Side-chain changes in a nanobody against holo-[acyl-carrier-protein] synthase

The nanobody covers a mostly helical surface of bacterial holo-[acyl-carrier-protein] synthase, where methionines and other nonpolar side chains lie among arginines, a histidine and a glutamate. All structures and binding effects described here are predicted by computation, and none is measured in the laboratory.

Target sequence: MIAGVGVDICSVDRMAAMITRHPGIVARLFTPAESEGRTTEQLAARFAAKEALAKALGAPAGLGWHEVKVMTGDDGAPTMVLSGGVAARAAQLRIGRVHLSMSHDGGLATAFVVCEEHQ

Starting nanobody: QVQLQESGGGLVQAGGSLRLSCTTSGFTSSLYIISWFRQAPGEEREFVGEILSRVGPTRYADSVKGRFTISRDNAKNTFYLQMNSLKTEDTAVYYCARALDFEVTTGPEGYDPWGQGTQVTVSS

Predicted structure:
Amino acid sequence: MIAGVGVDICSVDRMAAMITRHPGIVARLFTPAESEGRTTEQLAARFAAKEALAKALGAPAGLGWHEVKVMTGDDGAPTMVLSGGVAARAAQLRIGRVHLSMSHDGGLATAFVVCEEHQ
Amino acid sequence: QVQLQESGGGLVQAGGSLRLSCTTSGFTSSLYIISWFRQAPGEEREFVGEILSRVGPTRYADSVKGRFTISRDNAKNTFYLQMNSLKTEDTAVYYCARALDFEVTTGPEGYDPWGQGTQVTVSS
Repeated sequence: MIAGVGVDICSVDRMAAMITRHPGIVARLFTPAESEGRTTEQLAARFAAKEALAKALGAPAGLGWHEVKVMTGDDGAPTMVLSGGVAARAAQLRIGRVHLSMSHDGGLATAFVVCEEHQ
Repeated sequence: QVQLQESGGGLVQAGGSLRLSCTTSGFTSSLYIISWFRQAPGEEREFVGEILSRVGPTRYADSVKGRFTISRDNAKNTFYLQMNSLKTEDTAVYYCARALDFEVTTGPEGYDPWGQGTQVTVSS
């Protein structure tokens, strides 16, 4: 059963400008493992992924940005690793699986998240 | 139809403290900058400080560093300007505004919309 869905779109140019205006922003949004070696397009997509997950969980206030980690799976596909308050919210909603798809084109990055209930 | 509204202004003695609020509505992006400006009579609007919305980094004008702090209440779409150790030269109308772009700027031309302003008067 689908417990929630979320989508988010992030402008790559806005991400770049934000990084320039606030140089510490990357470390606030991402762990080193998430950001190392990533282009601005890839960072914009990963930000959109965290926002999409928040929407899928009912947009709870106060979610920690490092409590949602966008990682690369063994097959090269993106995965999400949840911890802390985000993991607690997912458990409250009985979420067993989190699916993520990301794309970027035309200066926009997008992410789509589907949360499934436990069997 | 982004809207901003300031509140919390008033009269305070030098050395005192005051907290202003900026309530926001109509924002569709989670990434935006809210900035505080102030305007004394006969002067142009002067940058005070800013906060990057849901992320929280702040930046301040040199004249207020260490005395003023910007924060937000994630649950209420409200941003705060905490003003401590107030001086008579802090007397002004205080505005909150949204940055049109993420480019670095201290001029008021880079902002829309603006709140209506709230008066802060610091007496000696």

Numbering is sequential along each chain and follows no antibody scheme. Residues belong to the nanobody unless labelled as the target's. Each step is made on, and compared with, the best design so far, called the working design.

Step 1 makes the change V55F in CDR2, where valine rests against target I25, R28 and L29 and forms a backbone hydrogen bond with that arginine. The change is predicted to weaken binding and is not kept. The variant cannot be placed reliably on the target, so no contacts explain the result. The ring may be hard to accommodate alongside its present neighbours.

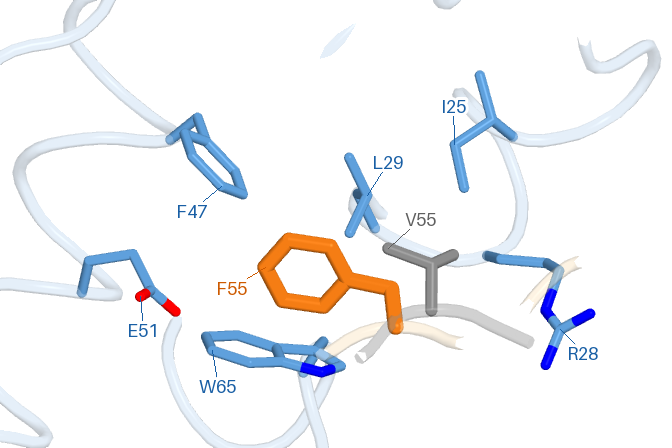
V55F is shown with target I25, R28, L29 and W65, with the old side chain gray, the new one orange and target residues blue. The close-ups each come from a single predicted structure, whose polar contacts are dashed; the text goes by what most predictions agree on, which may be fewer bonds.

Step 2 combines L52V, V55F and R59F in CDR2. L52 touches target M18, H22 and I25, V55 lies against target I25, R28 and L29, and R59 sits near the like charge of target R21. The variant is predicted to bind more tightly and becomes the working design. V52 retains target M18 and I25, F55 reaches target E51, A54, L63 and W65, and F59 meets target H22. In CDR1, L31 gains target R14 and M15. Since V55F alone is unfavorable, its effect appears to depend on its surroundings. The smaller residue at 52 may let the loop seat the ring, but no single change can be credited.

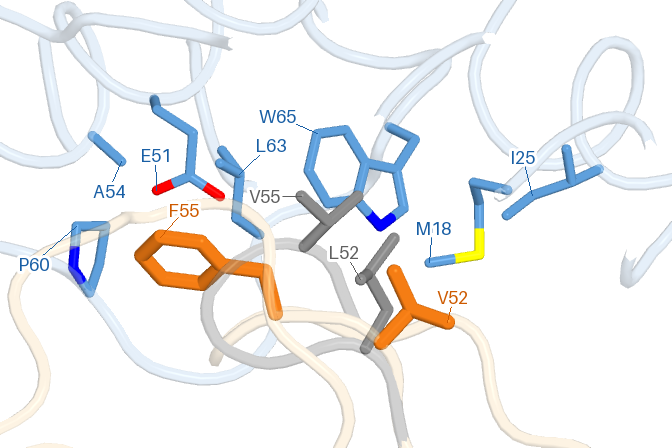
V55F and L52V are shown with target M18, I25, E51 and W65, with the earlier binder overlaid on the variant's pose.

Step 3 introduces P57L at a CDR2 proline that touches target I25 and R28. This is predicted to strengthen binding and is carried forward. Leucine keeps both contacts and adds target L29, while E103 in CDR3 gains a backbone hydrogen bond to target R21. The longer side chain probably covers the nonpolar helix surface better, and release of the proline's backbone constraint may also help.

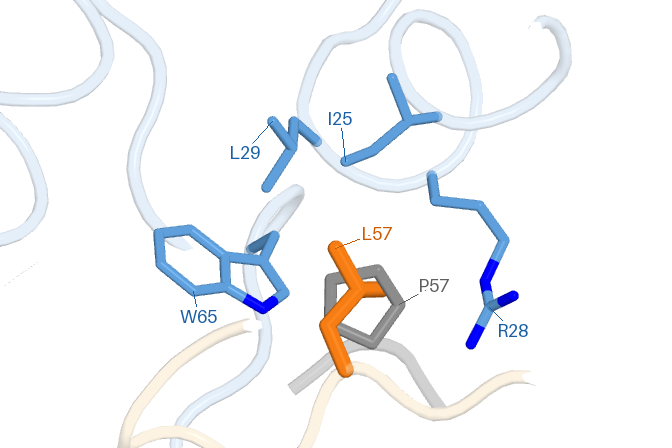
P57L is shown with target I25, R28, L29 and W65.

Step 4 joins L57F with E103V and V104L in CDR3. L57 contacts target I25, R28 and L29, E103 has its backbone hydrogen bond to target R21, and V104 touches target A17 and T20. The variant is predicted to bind much more weakly and is discarded. No dependable model of the complex emerges. Extra bulk or the loss of a negative charge near an arginine-rich surface could be responsible, but the effects cannot be separated.

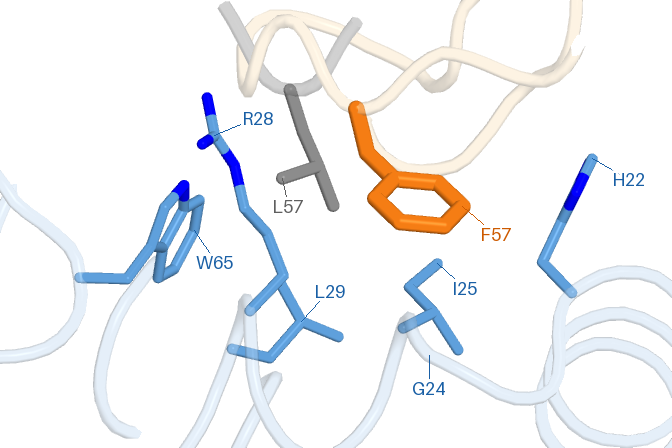
L57F is shown with target H22, G24, I25, R28 and L29.

Step 5, R54G, removes a CDR2 arginine that forms a salt bridge with target E51 but also lies against the positively charged target K55. Predicted binding is essentially unchanged, and the working design keeps R54. Glycine only grazes target E51. The arginine's attraction and repulsion may roughly cancel, so that the salt bridge is worth less than it appears.

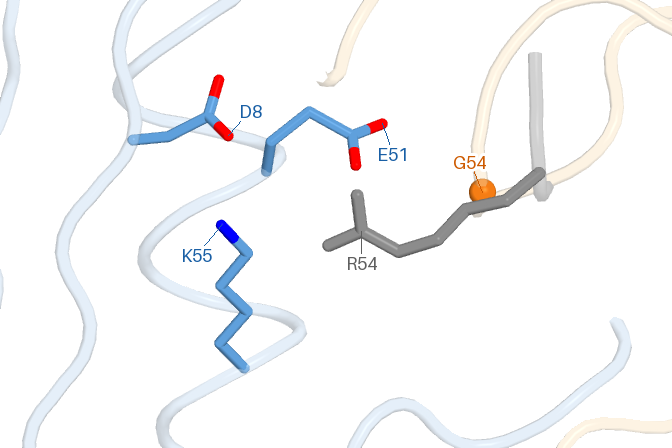
R54G is shown with target D8, E51 and K55.

Step 6 makes S29G in CDR1 together with the reversions F55V and L57P. S29 has no consistent contact, F55 touches target E51, A54 and W65, and L57 touches target I25, R28 and L29. The set is predicted to weaken binding and is not adopted. G29 likewise has no regular partner, V55 lies on target I25, R28, L29 and F47, and P57 falls short of target L29. Reduced nonpolar coverage by CDR2 is a plausible cause, although added flexibility from glycine may contribute.

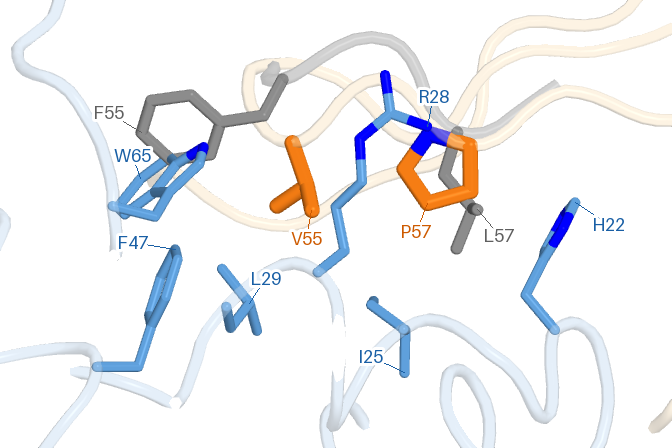
F55V and L57P are shown with target I25, R28, L29, F47 and W65, with the earlier binder overlaid on the variant's pose.

Step 7, F59R, restores the starting arginine in place of a phenylalanine that contacts target H22 and I25. The variant is predicted to bind more tightly and becomes the working design. R59 rests on target H22 and again lies near target R21, so its own contacts do not explain the gain. The nanobody shifts, however, and S30 in CDR1 now hydrogen-bonds to target E51 and touches target W65. These gains may outweigh the charge repulsion and the contacts lost, including that of L57 with target L29.

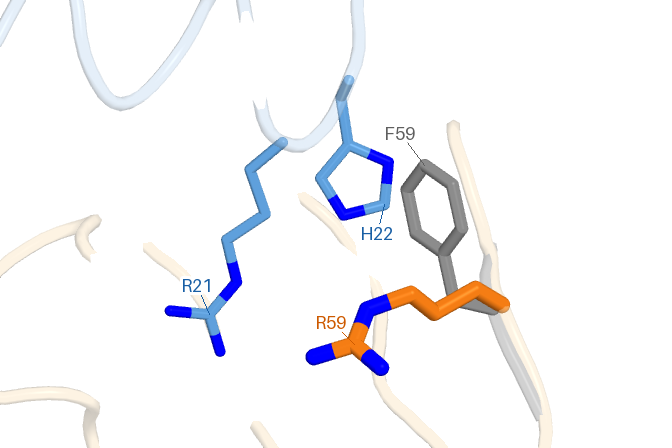
F59R is shown with target R21 and H22, with the earlier binder overlaid on the variant's pose.

Step 8 places A99W in CDR3, where alanine only brushes target R21. The change is predicted to weaken binding greatly, and A99 stays. Tryptophan reaches target A17 and R21, but the nanobody moves: V52 loses target M18, F102 loses target A17, and S30 loses its backbone hydrogen bond to target E51. The large ring seems to make its own contacts by displacing others.

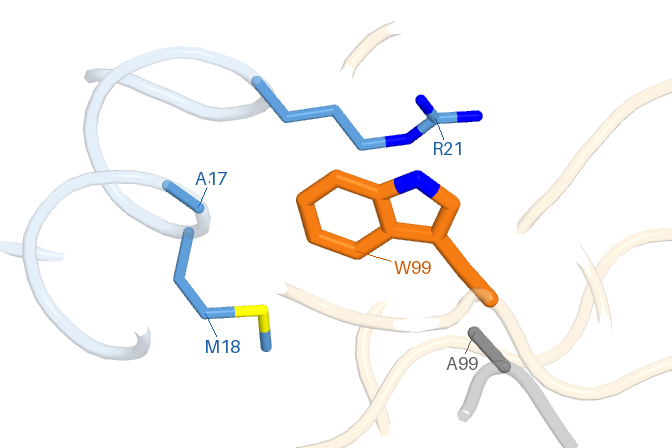
A99W is shown with target A17, M18 and R21.

Step 9 combines S29K and I33L in CDR1 with L57I. S29 lightly touches target F47 and E51, I33 contacts target M18 and R21, and L57 now lies across target H22, G24, I25 and R28. The variant is predicted to bind far more weakly and is set aside. Its position on the target is uncertain, leaving the cause open. Altered branching could spoil a close fit at 33 or 57, and lysine adds positive charge near a basic surface.

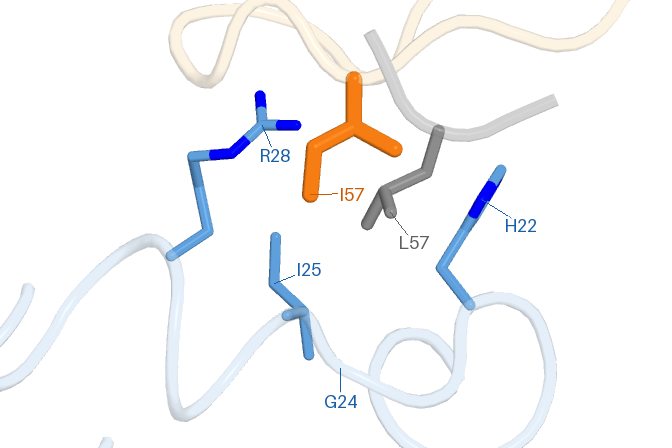
L57I is shown with target H22, G24, I25 and R28.

Step 10, L31V, shortens a CDR1 leucine that sits among target M18, I25 and F47. This is predicted to weaken binding sharply, so leucine is retained. Valine makes only glancing contact with target R14 and M18, and neighbouring S30 loses target W65 and its backbone hydrogen bond to target E51. Valine is probably too short to reach the nonpolar patch, and a regained salt bridge from R54 to target E51 does not compensate.

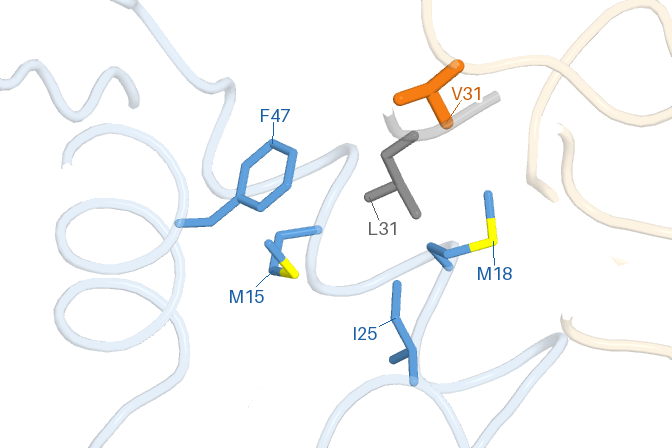
L31V is shown with target M15, M18, I25 and F47.

Step 11 makes E50D in CDR2. The glutamate forms a salt bridge with target R21 and both touches and hydrogen-bonds to target H22. The variant is predicted to bind much more weakly and is dropped. No reliable binding geometry is obtained. Because aspartate keeps the charge but is one methylene shorter, the reach of the carboxylate probably matters.

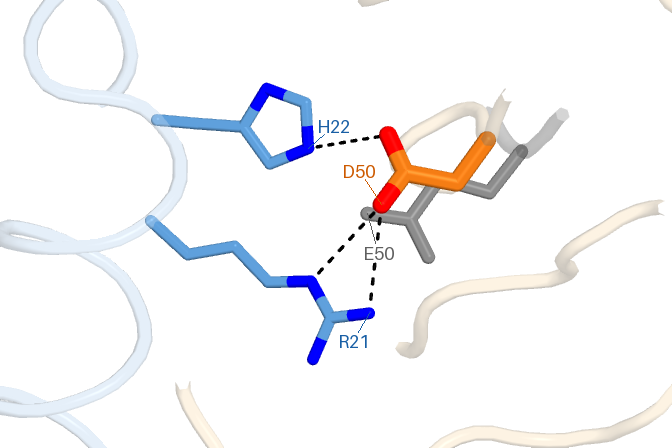
E50D is shown with target R21 and H22.

Step 12, E50L, replaces the same partner of target R21 and H22 with a nonpolar residue. The change is predicted to weaken binding greatly, and E50 remains. The complex is again too uncertain to inspect, but a leucine side chain can form neither a salt bridge nor a hydrogen bond. Together, the two substitutions suggest a need for both charge and length.

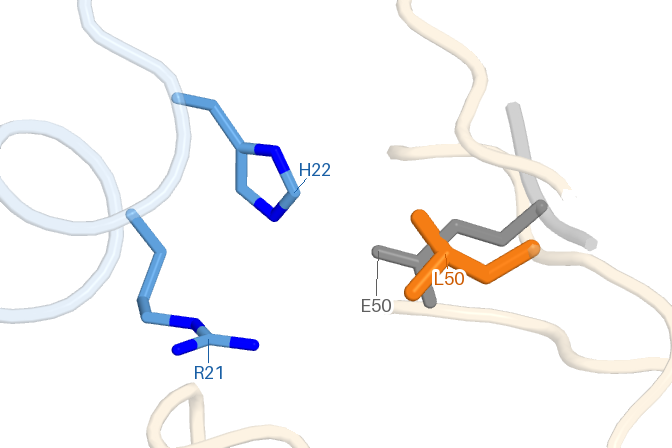
E50L is shown with target R21 and H22.

Step 13 introduces F55D. In the working design, F55 lies against target I25, R28, L29 and W65, with a backbone hydrogen bond to target R28. The variant is predicted to bind far more weakly and is not kept. Aspartate preserves the backbone bond and hydrogen-bonds to target W65, but no longer reaches target L29. A charge among largely nonpolar groups likely costs more in lost hydration than the new bond repays.

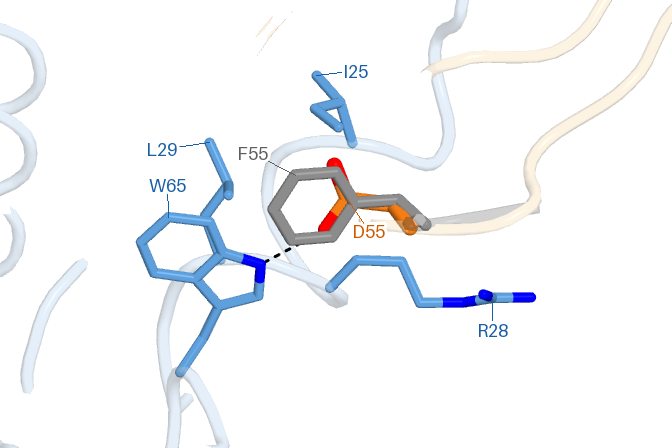
F55D is shown with target I25, R28, L29 and W65.

Step 14, F55L, exchanges the same ring, set against target I25, R28, L29 and W65, for an aliphatic side chain. This is predicted to weaken binding markedly, and F55 stays. Leucine touches the same residues, yet S30 loses target W65 and its backbone hydrogen bond to target E51, and L100 loses its backbone hydrogen bond to target R14. Nonpolar character alone appears insufficient, and the ring's size and flatness may help position the other loops.

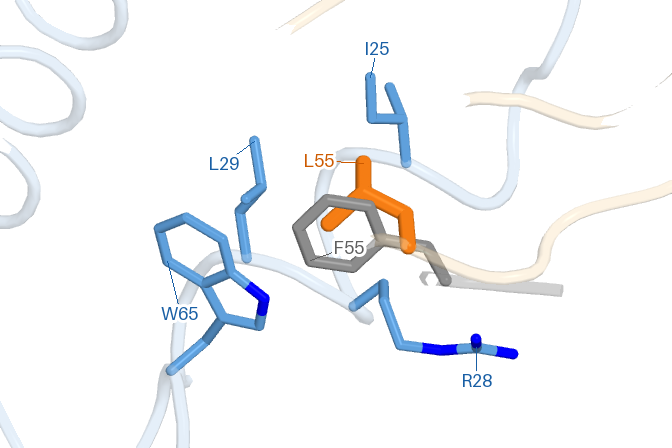
F55L is shown with target I25, R28, L29 and W65.

Step 15 combines S29R, F55P and R59Q. S29 skims target F47 and E51, F55 occupies the patch around target L29 and W65, and R59 touches target H22 near target R21. The variant is predicted to bind much more weakly and is discarded. Q59 hydrogen-bonds to target H22 and the backbone of target R21, but R29 approaches the like charge of target R14, and P55 misses target L29 and W65. Repulsion and lost packing may together outweigh the new bonds.

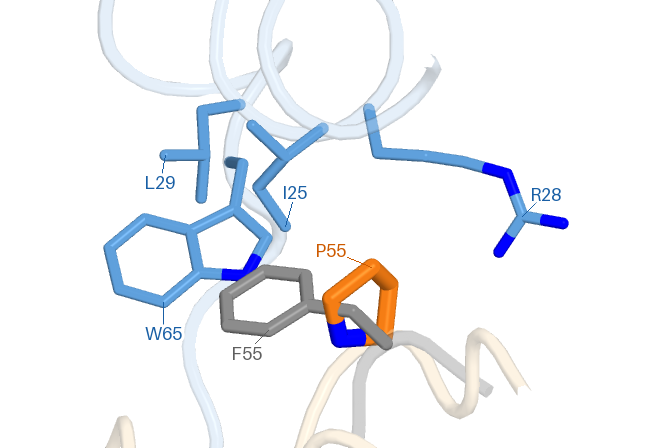
F55P is shown with target I25, R28, L29 and W65.

Step 16 makes F55R, V104L and Y111L. F55 contacts target I25, R28, L29 and W65, while in CDR3, V104 leans on target R21 and Y111 hydrogen-bonds to it. The set is predicted to weaken binding severely and is not adopted. The variant has no trustworthy placement from which to read contacts. A positive charge beside target R28 and removal of the tyrosine hydroxyl are both possible causes.

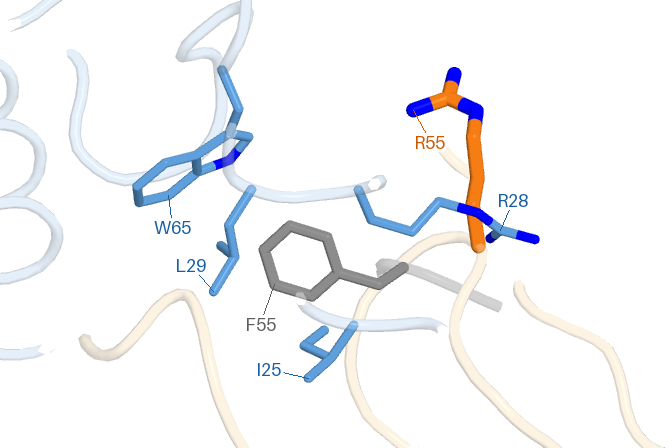
F55R is shown with target I25, R28, L29 and W65, with the variant overlaid on the earlier design's pose.

Step 17, F102W, enlarges a CDR3 ring that rests on target R14, A17 and M18, at a residue with a backbone hydrogen bond to target R21. The variant is predicted to bind more weakly, and F102 is retained. Tryptophan keeps target A17 and M18 and gains target I25, but gives up target R14 and the backbone bond. S30 also loses its hydrogen bonds to target E51, suggesting that the larger ring disturbs the seating of CDR1.

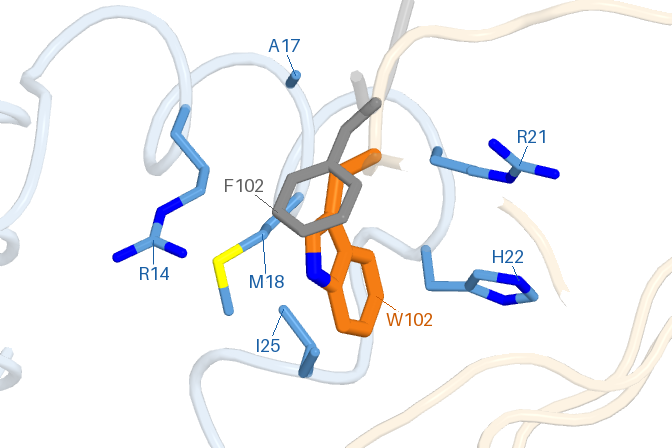
F102W is shown with target R14, A17, M18, R21 and I25.

The best design overall is the one from step 7. It differs from the start by L52V, V55F and P57L, and is predicted to bind much more tightly, with a confidently modelled interface.

Final nanobody: QVQLQESGGGLVQAGGSLRLSCTTSGFTSSLYIISWFRQAPGEEREFVGEIVSRFGLTRYADSVKGRFTISRDNAKNTFYLQMNSLKTEDTAVYYCARALDFEVTTGPEGYDPWGQGTQVTVSS

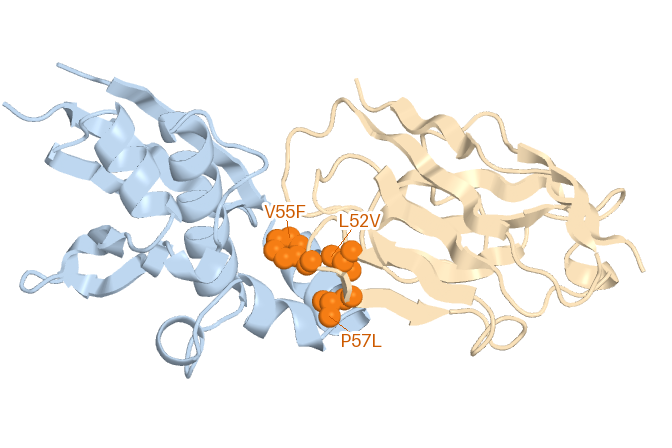
The whole final complex is shown with the target pale blue, the nanobody pale orange and the side chains that differ from the start as orange spheres.

The predictions favor closely fitted nonpolar side chains over target M18, I25, L29, F47 and W65. These are leucine at 31, leucine at 57 and phenylalanine at 55, the last favored only in designs that also carry V52. Phenylalanine at 102 suits the helix surface at target R14, A17 and M18. The polar part of the interface centres on glutamate at 50, which reaches target R21 and H22. Y111 and backbone hydrogen bonds from CDR3 also engage target R21, with I33 and V104 packed beside it, while S30 bonds to target E51. Position 54 tolerates loss of its side chain in the one setting tested, and arginine is preferred to phenylalanine at 59 despite the nearby like charge.

The predictions disfavor shortening the side chain at 31 or 50, removing the charge at 50, replacing the seated ring at 55 with a smaller or charged group, and placing tryptophan at 99 or 102. On this surface, they favor keeping all three loops in position over gaining a local contact that unsettles the rest.